# Minibinder design against a Ferrovibrio PAS domain-containing protein

This site on a PAS domain-containing protein from Ferrovibrio posed a problem of mixed chemistry. Nonpolar side chains lay among acids, bases and exposed backbone, so a binder had to cover the greasy patches without stranding the polar groups beside them.

Target sequence: MTQPSPPAALPANDLDAAMNAGTDMSRLQDASLLRALTWWRGLPCESLAAGVMLPDRSRIDPVAIPDLLPHLVLWEVLHQTDGSLRYRCRLAGTAMVEIHGYEFTGLTMEEFHGAENARIQPEYDFVARYGRPHYVERSLFWMNRDYRRYRRLLLPFGDVSAMRDGVAKILNVAHFLTE

Starting binder, 64 residues: RRRRRRRYYRRIVRNLLGEVDDKEIKDIFKILFEMVEDDDDDENIERQLERLIEYIRRRRRRRR

Structure prediction before any mutation:
């Protein structure tokens, strides 16, 4: 059974120090995020672009991760012809919708984050380009709710049926801190 | 062709999402809707529908 490869450390000159810190999975302490990472690492995977091994998006199985579902957001990676990346929300769990106050399925990441997207999208770009998980603690600062903090894990998936090289979907798993 | 069948499954799943009060089941149906949107294989969509219905039935039995 083929499993996703553990991430290798990247040279510092490829990423800044803050981005590199998010590649260190030893920092996960939340039981839900550890369960998410363990689940992802146990999935069968396919060899995709540049030797990256990724599980297929079809492996996102609700009965395998039922406790995580309320806090999921699934982003489709839109590979542009000029090589840039954009993202569209494919689904948002019911807890994420409640926390954000509206349904944001169908929105682009720019529409969702507004003017602050430039501060957030680089983390997704890392995951999409390198096919590696990423983990940060943030607040809902793009909604002017800096007091509302969360930790989130980004998990990449491929799409063999689309004959696409590279990351096709990014699963955002969130854990919100007690206010 | 598959386009017409996919519209049919999409409509059914969308209607169920609007009728379901249980947030856990609604979250399951959100993923099913994504499967219907992404997958061109009608046989796989039917298998996933059957599997998820059985999961929900088992969950309801445990709640008794």
């Amino acid at each position: 059974m083929t499993q996703p490869s553990p991430p290798a450390a990247l040279p510092a000159n490829d990423l800044d120090a803050a981005m590199n810190a998010g590649t260190d999975m030893s920092r996960l302490q939340d039981a839900s995020l550890l369960r998410a990472l363990t689940w992802w690492r146990g999935l069968p995977c396919e060899s995709l672009a540049a030797g990256v091994m990724l599980p297929d998006r079809s492996r996102i199985d609700p009965v395998a991760i039922p406790d995580l579902l309320p806090h999921l957001v699934l982003w489709e990676v839109l590979h542009q012809t000029d090589g840039s990346l954009r993202y569209r929300c494919r689904l948002a769990g019911t807890a994420m919708v409640e926390i954000h106050g509206y349904e944001f399925t169908g929105l682009t990441m720019e529409e969702f984050h507004g003017a602050e997207n430039a501060r957030i999208q680089p983390e997704y770009d890392f995951v999409a380009r390198y096919g590696r998980p990423h983990y940060v603690e943030r607040s809902l600062f793009w909604m002017n709710r800096d007091y509302r903090r969360y930790r989130r894990l980004l998990l990449p998936f491929g799409d063999v049926s689309a004959m696409r090289d590279g990351v096709a979907k990014i699963l955002n798993v969130a854990h919100f801190l007690t206010e | 062709r598959r386009r017409r069948r996919r519209r049919y499954y999409r409509r059914i799943v969308r209607n169920l999402l609007g009728e379901v009060d249980d947030k856990e089941i609604k979250d399951i149906f959100k993923i099913l809707f994504e499967m219907v949107e992404d997958d061109d294989d009608d046989e796989n969509i039917e298998r996933q529908l059957e599997r998820l219905i059985e999961y929900i039935r088992r969950r309801r039995r445990r709640r008794r």

All structures and outcomes here were computed, and none was confirmed by experiment.

The binder's second helix ran past target Leu69, Leu74 and Arg90 through Thr94, while its third met target Asp61, Pro62 and Val63. Each candidate was made from, and compared with, the best design so far, called the parent sequence. Substitutions always refer to the binder.

## 1. K30R

Binder Lys30 hydrogen-bonded to the backbone of target Ala92 and formed a salt bridge with Glu103. Put simply, K30R was predicted to make the binder stick much less tightly. No reliable bound arrangement emerged. Arginine preserved the charge, but its broad guanidinium group may have fitted poorly where lysine's compact amine had sat.

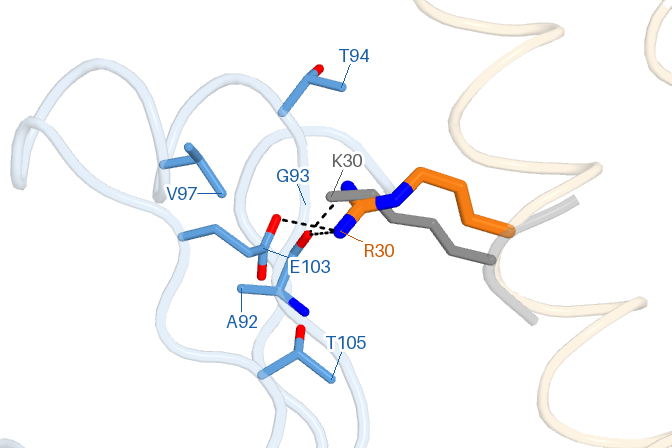
K30R near Ala92 and Glu103, with the old side chain gray, the new one orange and target residues blue. In every panel, a dashed line is a polar contact in that particular model; the text goes by what most predictions agree on, which may be fewer bonds.

## 2. R51K

Binder Arg51, on the third helix, formed a salt bridge with target Asp61. The R51K variant's predicted engagement with the target remained about steady. Lysine kept the bridge, and binder Asp38 came to rest against target Arg57. Either cation apparently served in this background, and the parent sequence was retained.

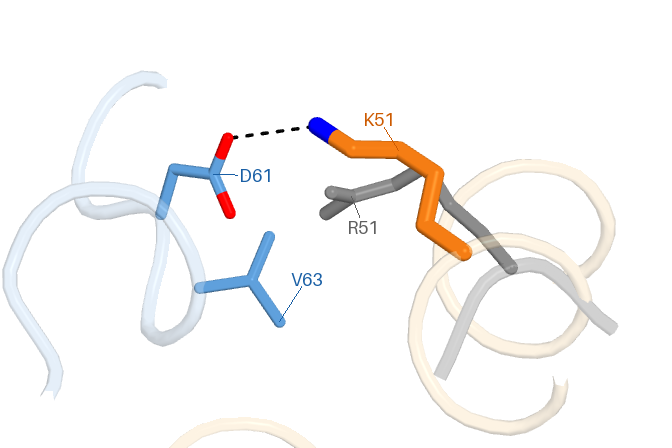
R51K beside target Asp61 and Val63.

## 3. E34V

Binder Glu34 lay against target Leu74, Arg90 and Leu91 and paired with the charge of Arg90. E34V was computed to be favorable for binding, and the candidate became the parent sequence. Valine gave up Leu74 but still touched Arg90 and Leu91, while binder Asp38 gained a salt bridge to Arg90. A small nonpolar group probably suited this leucine-lined spot, with a nearby acid handling the charge.

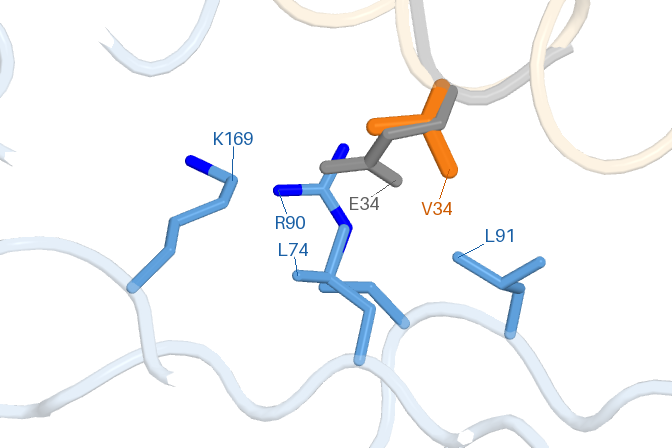
E34V among target Leu74, Arg90, Leu91 and Lys169.

## 4. R51K

With Val34 in place, binder Arg51 still paired with target Asp61. The calculations suggested that R51K weakened binding here. Lysine kept the bridge and added contact with target Val63, but binder Leu52 came away from target Pro62. A shift in the third helix's seating may have been the cost.

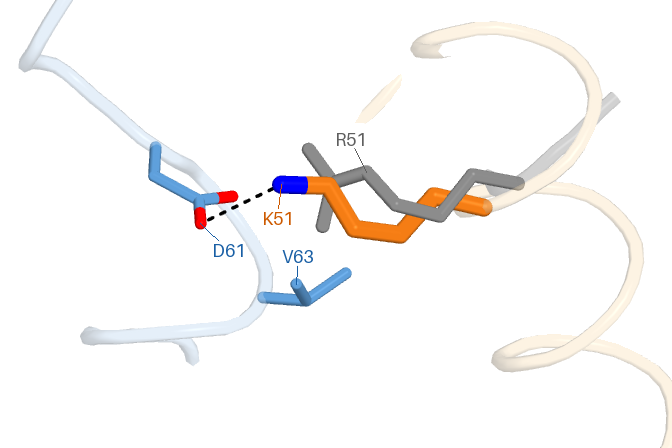
R51K with target Asp61 and Val63.

## 5. K26E/D27M/I28V

Binder Lys26 rested on target Thr94, and binder Ile28 on target Pro62. Between them, Asp27 touched target Leu69, Gly93 and Thr94, hydrogen-bonding to the backbone and side chain of Thr94. With K26E/D27M/I28V in the binder, predicted affinity fell sharply, and no dependable complex was obtained. Losing the aspartate's hydrogen bonds was a plausible cause, though this candidate could not separate the substitutions.

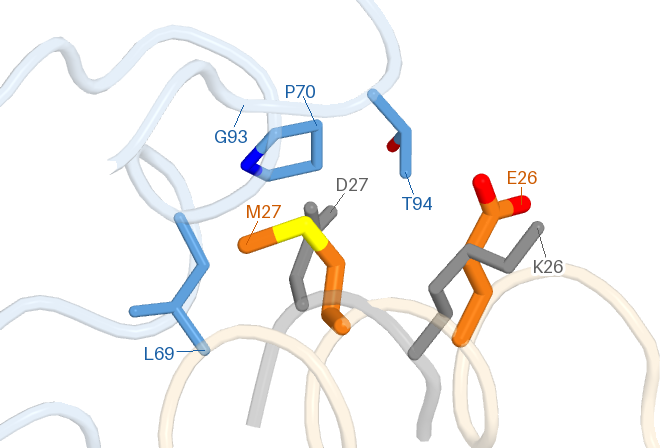
D27M and K26E near target Leu69, Gly93 and Thr94.

## 6. V34M/D38H/R51Y

Binder Val34 contacted target Arg90 and Leu91, and binder Arg51 paired with target Asp61. Binder Asp38 bridged to target Arg90 and Lys169 and made a backbone hydrogen bond with Arg57. V34M/D38H/R51Y greatly reduced computed affinity, leaving the binder's placement uncertain. Removing charges from both helices probably hurt, but no single substitution could be blamed.

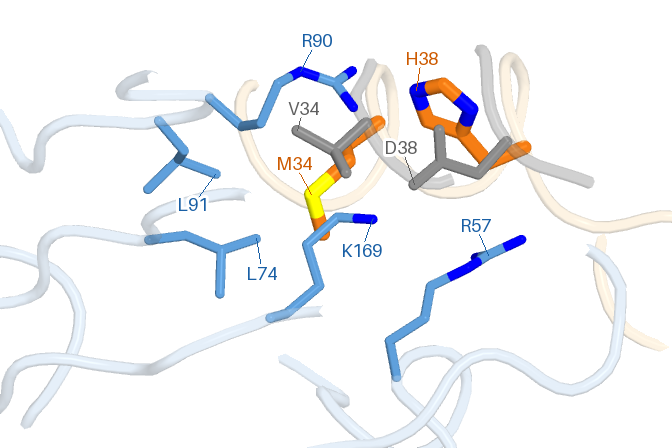
D38H and V34M near target Arg57, Arg90, Leu91 and Lys169.

## 7. V34Y

Binder Val34 sat against target Arg90 and Leu91. In short, V34Y was predicted to loosen the binder's hold. Tyrosine kept those partners and also reached target Leu74 and Lys169, so wider contact did not mean a better fit. The large ring may have crowded a spot that valine filled comfortably.

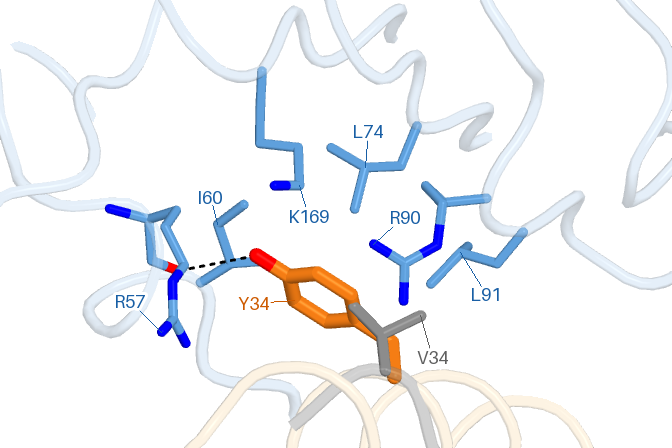
V34Y among target Leu74, Arg90, Leu91 and Lys169.

## 8. K23R/V34Y/Y55V

Binder Lys23 touched target Thr94 and paired with Glu98, binder Val34 met target Arg90 and Leu91, and binder Tyr55 lay on target Val63. This variant's modelled engagement faded markedly.

Arg23 kept only the salt bridge, Tyr34 met Leu74 and Leu91, and Val55 merely grazed Val63. Binder Ile31 gained target Leu69, but binder Lys26, Glu37 and Leu52 lost target Thr94, Arg90 and Pro62, respectively. Such scattered losses suggested that both helices had shifted.

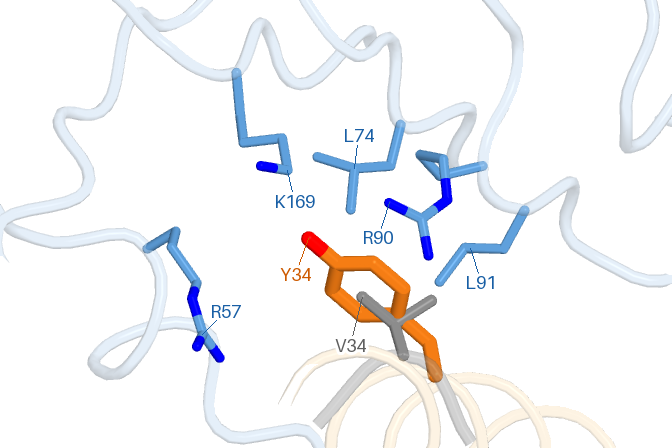
V34Y, one of this candidate's substitutions, near target Leu74, Arg90 and Leu91.

## 9. Q48R

Binder Gln48, on the third helix, had no persistent contact with the target. Q48R was predicted to be unfavorable for binding. Arginine hydrogen-bonded to the backbone of target Ser58, and binder Asp38 gained contact with target Arg57. These gains did not explain the decline, though added positive charge near the target's Arg57 and Arg59 may have been unwelcome.

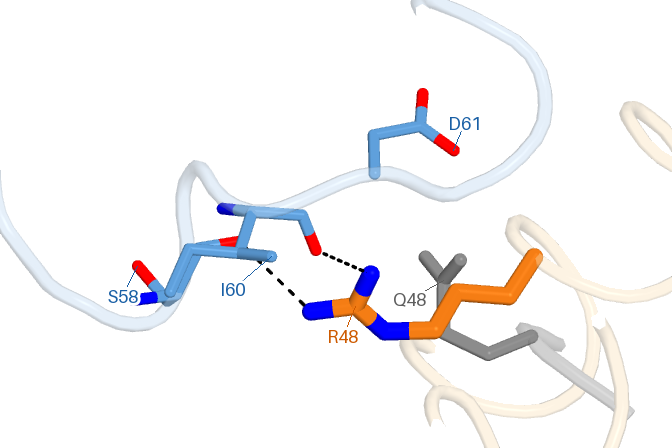
Q48R near target Ser58, Ile60 and Asp61.

## 10. D27M/K30R/D39I

Binder Asp27 hydrogen-bonded to target Thr94, binder Lys30 engaged target Ala92 and Glu103, and the binder's loop residue Asp39 just brushed target Arg57. The expectation from modelling was that D27M/K30R/D39I severely weakened binding. No trustworthy placement was found. K30R had done similar damage alone in the starting binder, so the result said little about its companions.

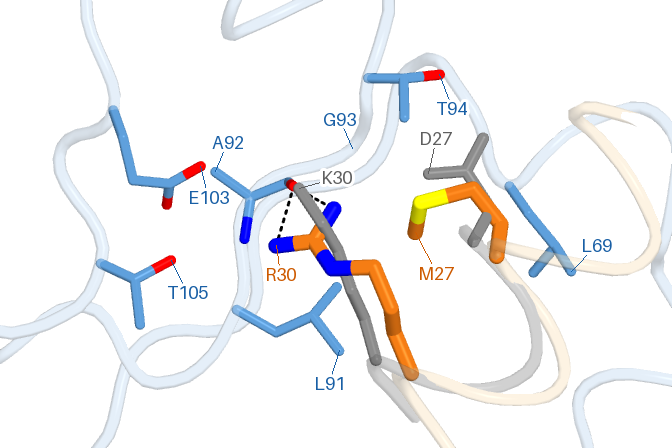
D27M and K30R near target Ala92, Gly93, Thr94 and Glu103.

## 11. K23D/I28V/E37D

Binder Lys23 contacted target Thr94 and Glu98, binder Ile28 rested on target Pro62, and binder Glu37 paired with target Arg90. When K23D/I28V/E37D went into the binder, predicted affinity rose, and this candidate became the parent sequence.

Asp23 lost the Glu98 bridge but kept Thr94, Val28 stayed on Pro62, and Asp37 still paired with Arg90. Binder Asp39 gained a salt bridge to target Arg57 as Asp38 lost its backbone hydrogen bond there. The shorter side chains may have let the helix settle better, but the credit belonged to the set.

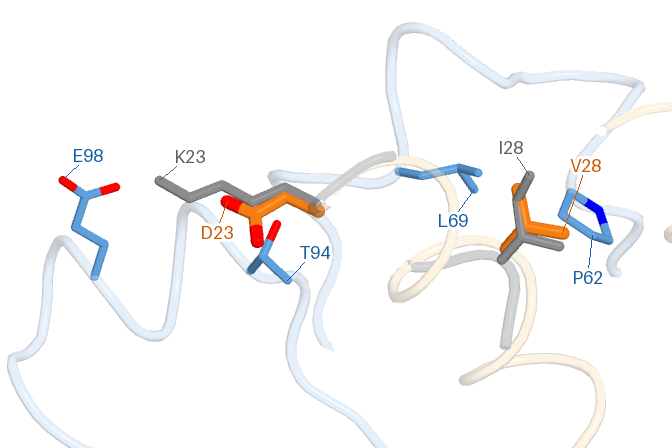
K23D and I28V near target Pro62, Leu69, Thr94 and Glu98.

## 12. D27M/Q48R/R51K

Binder Asp27 hydrogen-bonded to target Thr94, Gln48 had no regular partner, and Arg51 paired with target Asp61. D27M/Q48R/R51K cut computed affinity steeply and yielded no convincing complex. Q48R and R51K had each been unfavorable in the previous parent sequence, so the damage could have had several sources.

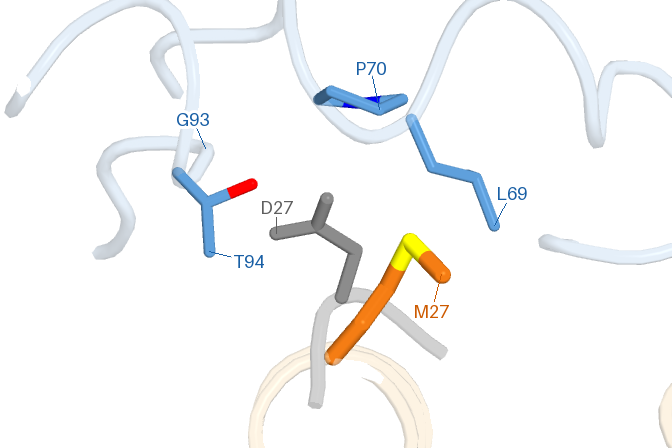
D27M, one of this candidate's substitutions, near target Leu69, Gly93 and Thr94.

## 13. D27M

Binder Asp27 nestled against target Leu69, Gly93 and Thr94, accepting hydrogen bonds from the threonine. Put simply, D27M alone was predicted to make the binder stick far less tightly. The binder again could not be placed reliably. Methionine could not reproduce the carboxylate's hydrogen bonds, which probably anchored the helix. This loss may also have accounted for the earlier candidates carrying D27M.

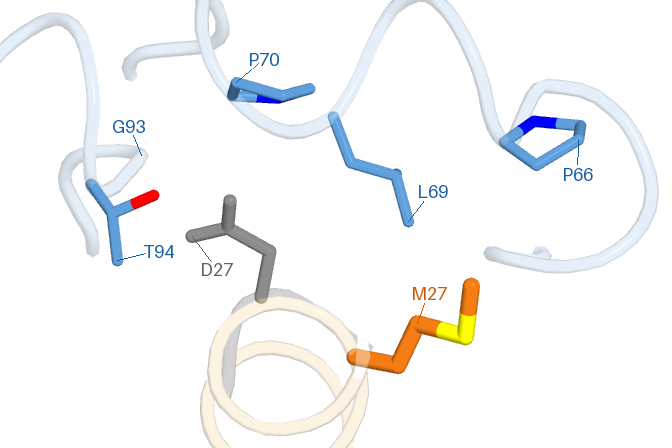
D27M laid onto the parent sequence's pose, near target Leu69, Gly93 and Thr94.

## 14. Q48R

Binder Gln48 still lacked a steady partner in the current parent sequence. The Q48R variant's predicted engagement dropped substantially. Arginine lay against target Ser58 and hydrogen-bonded to its backbone, and binder Tyr55 gained target Pro66. However, binder Val28 left target Pro62, and binder Asp39 lost its bridge to target Arg57. Accommodating a long cation beside this basic stretch may have disturbed more useful contacts.

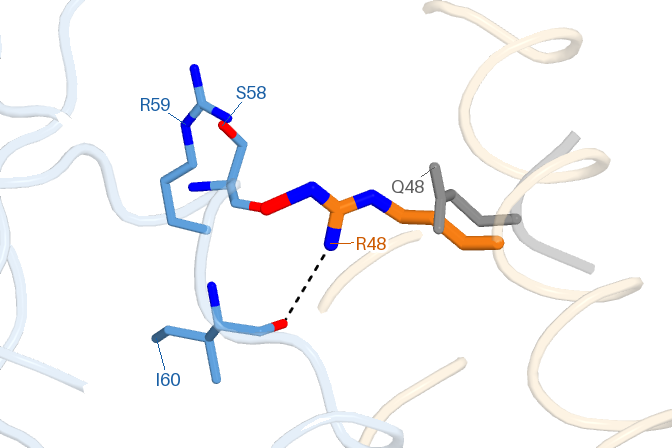
Q48R near target Ser58, Arg59 and Ile60.

## 15. R51K

Binder Arg51 remained paired with target Asp61. In this parent sequence, R51K was computed to be strongly unfavorable for binding. Lysine preserved the bridge, and the contacts offered no explanation. The same substitution had gone from neutral to very costly as the background changed, so its early tolerance did not transfer.

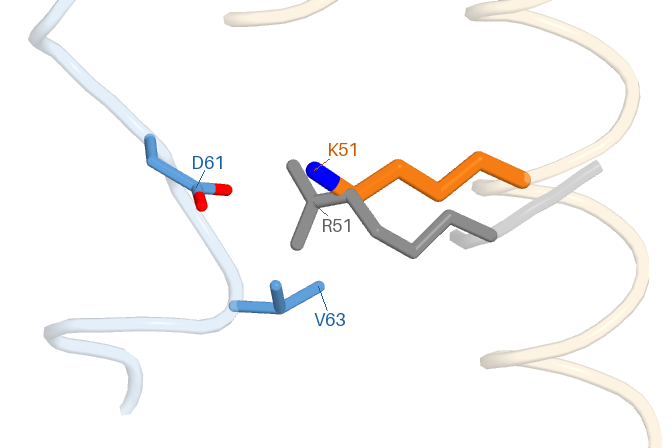
R51K next to target Asp61 and Val63.

## 16. R2E/K30R/L52F

Binder Arg2 made no lasting target contact, binder Lys30 engaged target Leu91, Ala92 and Glu103, and binder Leu52 rested on target Pro62. The modelling indicated that R2E/K30R/L52F greatly weakened binding.

Glu2 remained unengaged, Arg30 kept the polar contacts but lost Leu91, and Phe52 left Pro62 and only skimmed Val63. Binder Asp23 lost target Thr94, while binder Glu24 gained target Pro66 and binder Val28 and Ile31 reached target Leu69. The bulkier side chains may have displaced the binder, though their separate effects were unresolved.

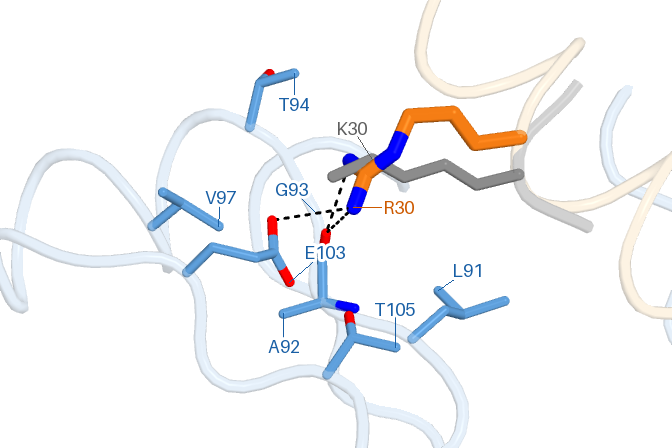
K30R, one of this candidate's substitutions, near target Leu91, Ala92 and Glu103.

## 17. K26E

Binder Lys26 lay against target Thr94. With K26E in the binder, predicted affinity fell a long way. Glutamate still touched Thr94, but binder Asp27, Val28 and Asp39 lost target Gly93, Pro62 and Arg57, respectively. Binder Ile31, Tyr55 and Arg59 gained target Leu69, Pro66 and Asp67, respectively. Another acid near the target's Glu98 and Glu103 may have pushed the binder into a poorer orientation.

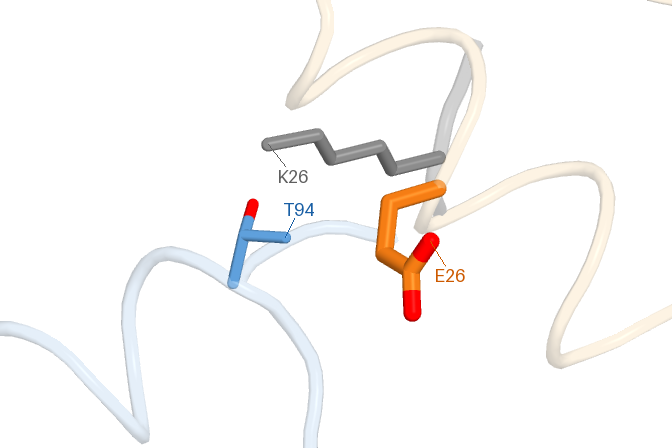
K26E beside target Thr94.

## What the target wanted from a binder

The best design was candidate 11, carrying K23D/I28V/E34V/E37D. Its interface was modelled with confidence, and it was predicted to bind far better than the starting binder.

Final sequence: RRRRRRRYYRRIVRNLLGEVDDDEIKDVFKILFVMVDDDDDDENIERQLERLIEYIRRRRRRRR

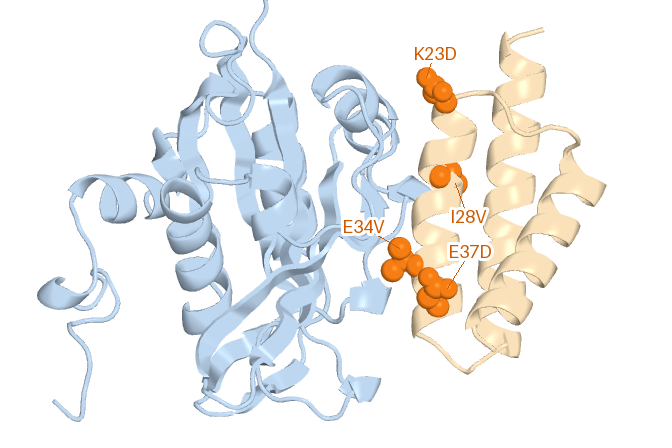
The final complex, with the target pale blue, the binder pale orange and the side chains that differ from the start as orange spheres.

The predictions favored a second helix anchored by polar groups: binder Asp27 hydrogen-bonding to target Thr94, Lys26 beside it, and Lys30 reaching target Ala92 and Glu103. They favored a small nonpolar residue at position 34 against target Arg90 and Leu91, followed by acids at 37 to 39 facing target Arg90, Lys169 and Arg57. On the third helix, arginine was the safer partner at 51 for target Asp61.

Binder Val28, Ile31 and Leu52 covered target Pro62, Tyr55 covered target Val63, and Asp23 touched target Thr94, although none of these positions was varied alone.

The predictions argued against an acid at 26, methionine at 27, arginine at 30 or 48, tyrosine at 34 and, in the improved backgrounds, lysine at 51. Neither a conserved charge nor an added contact was enough to secure predicted affinity at this site.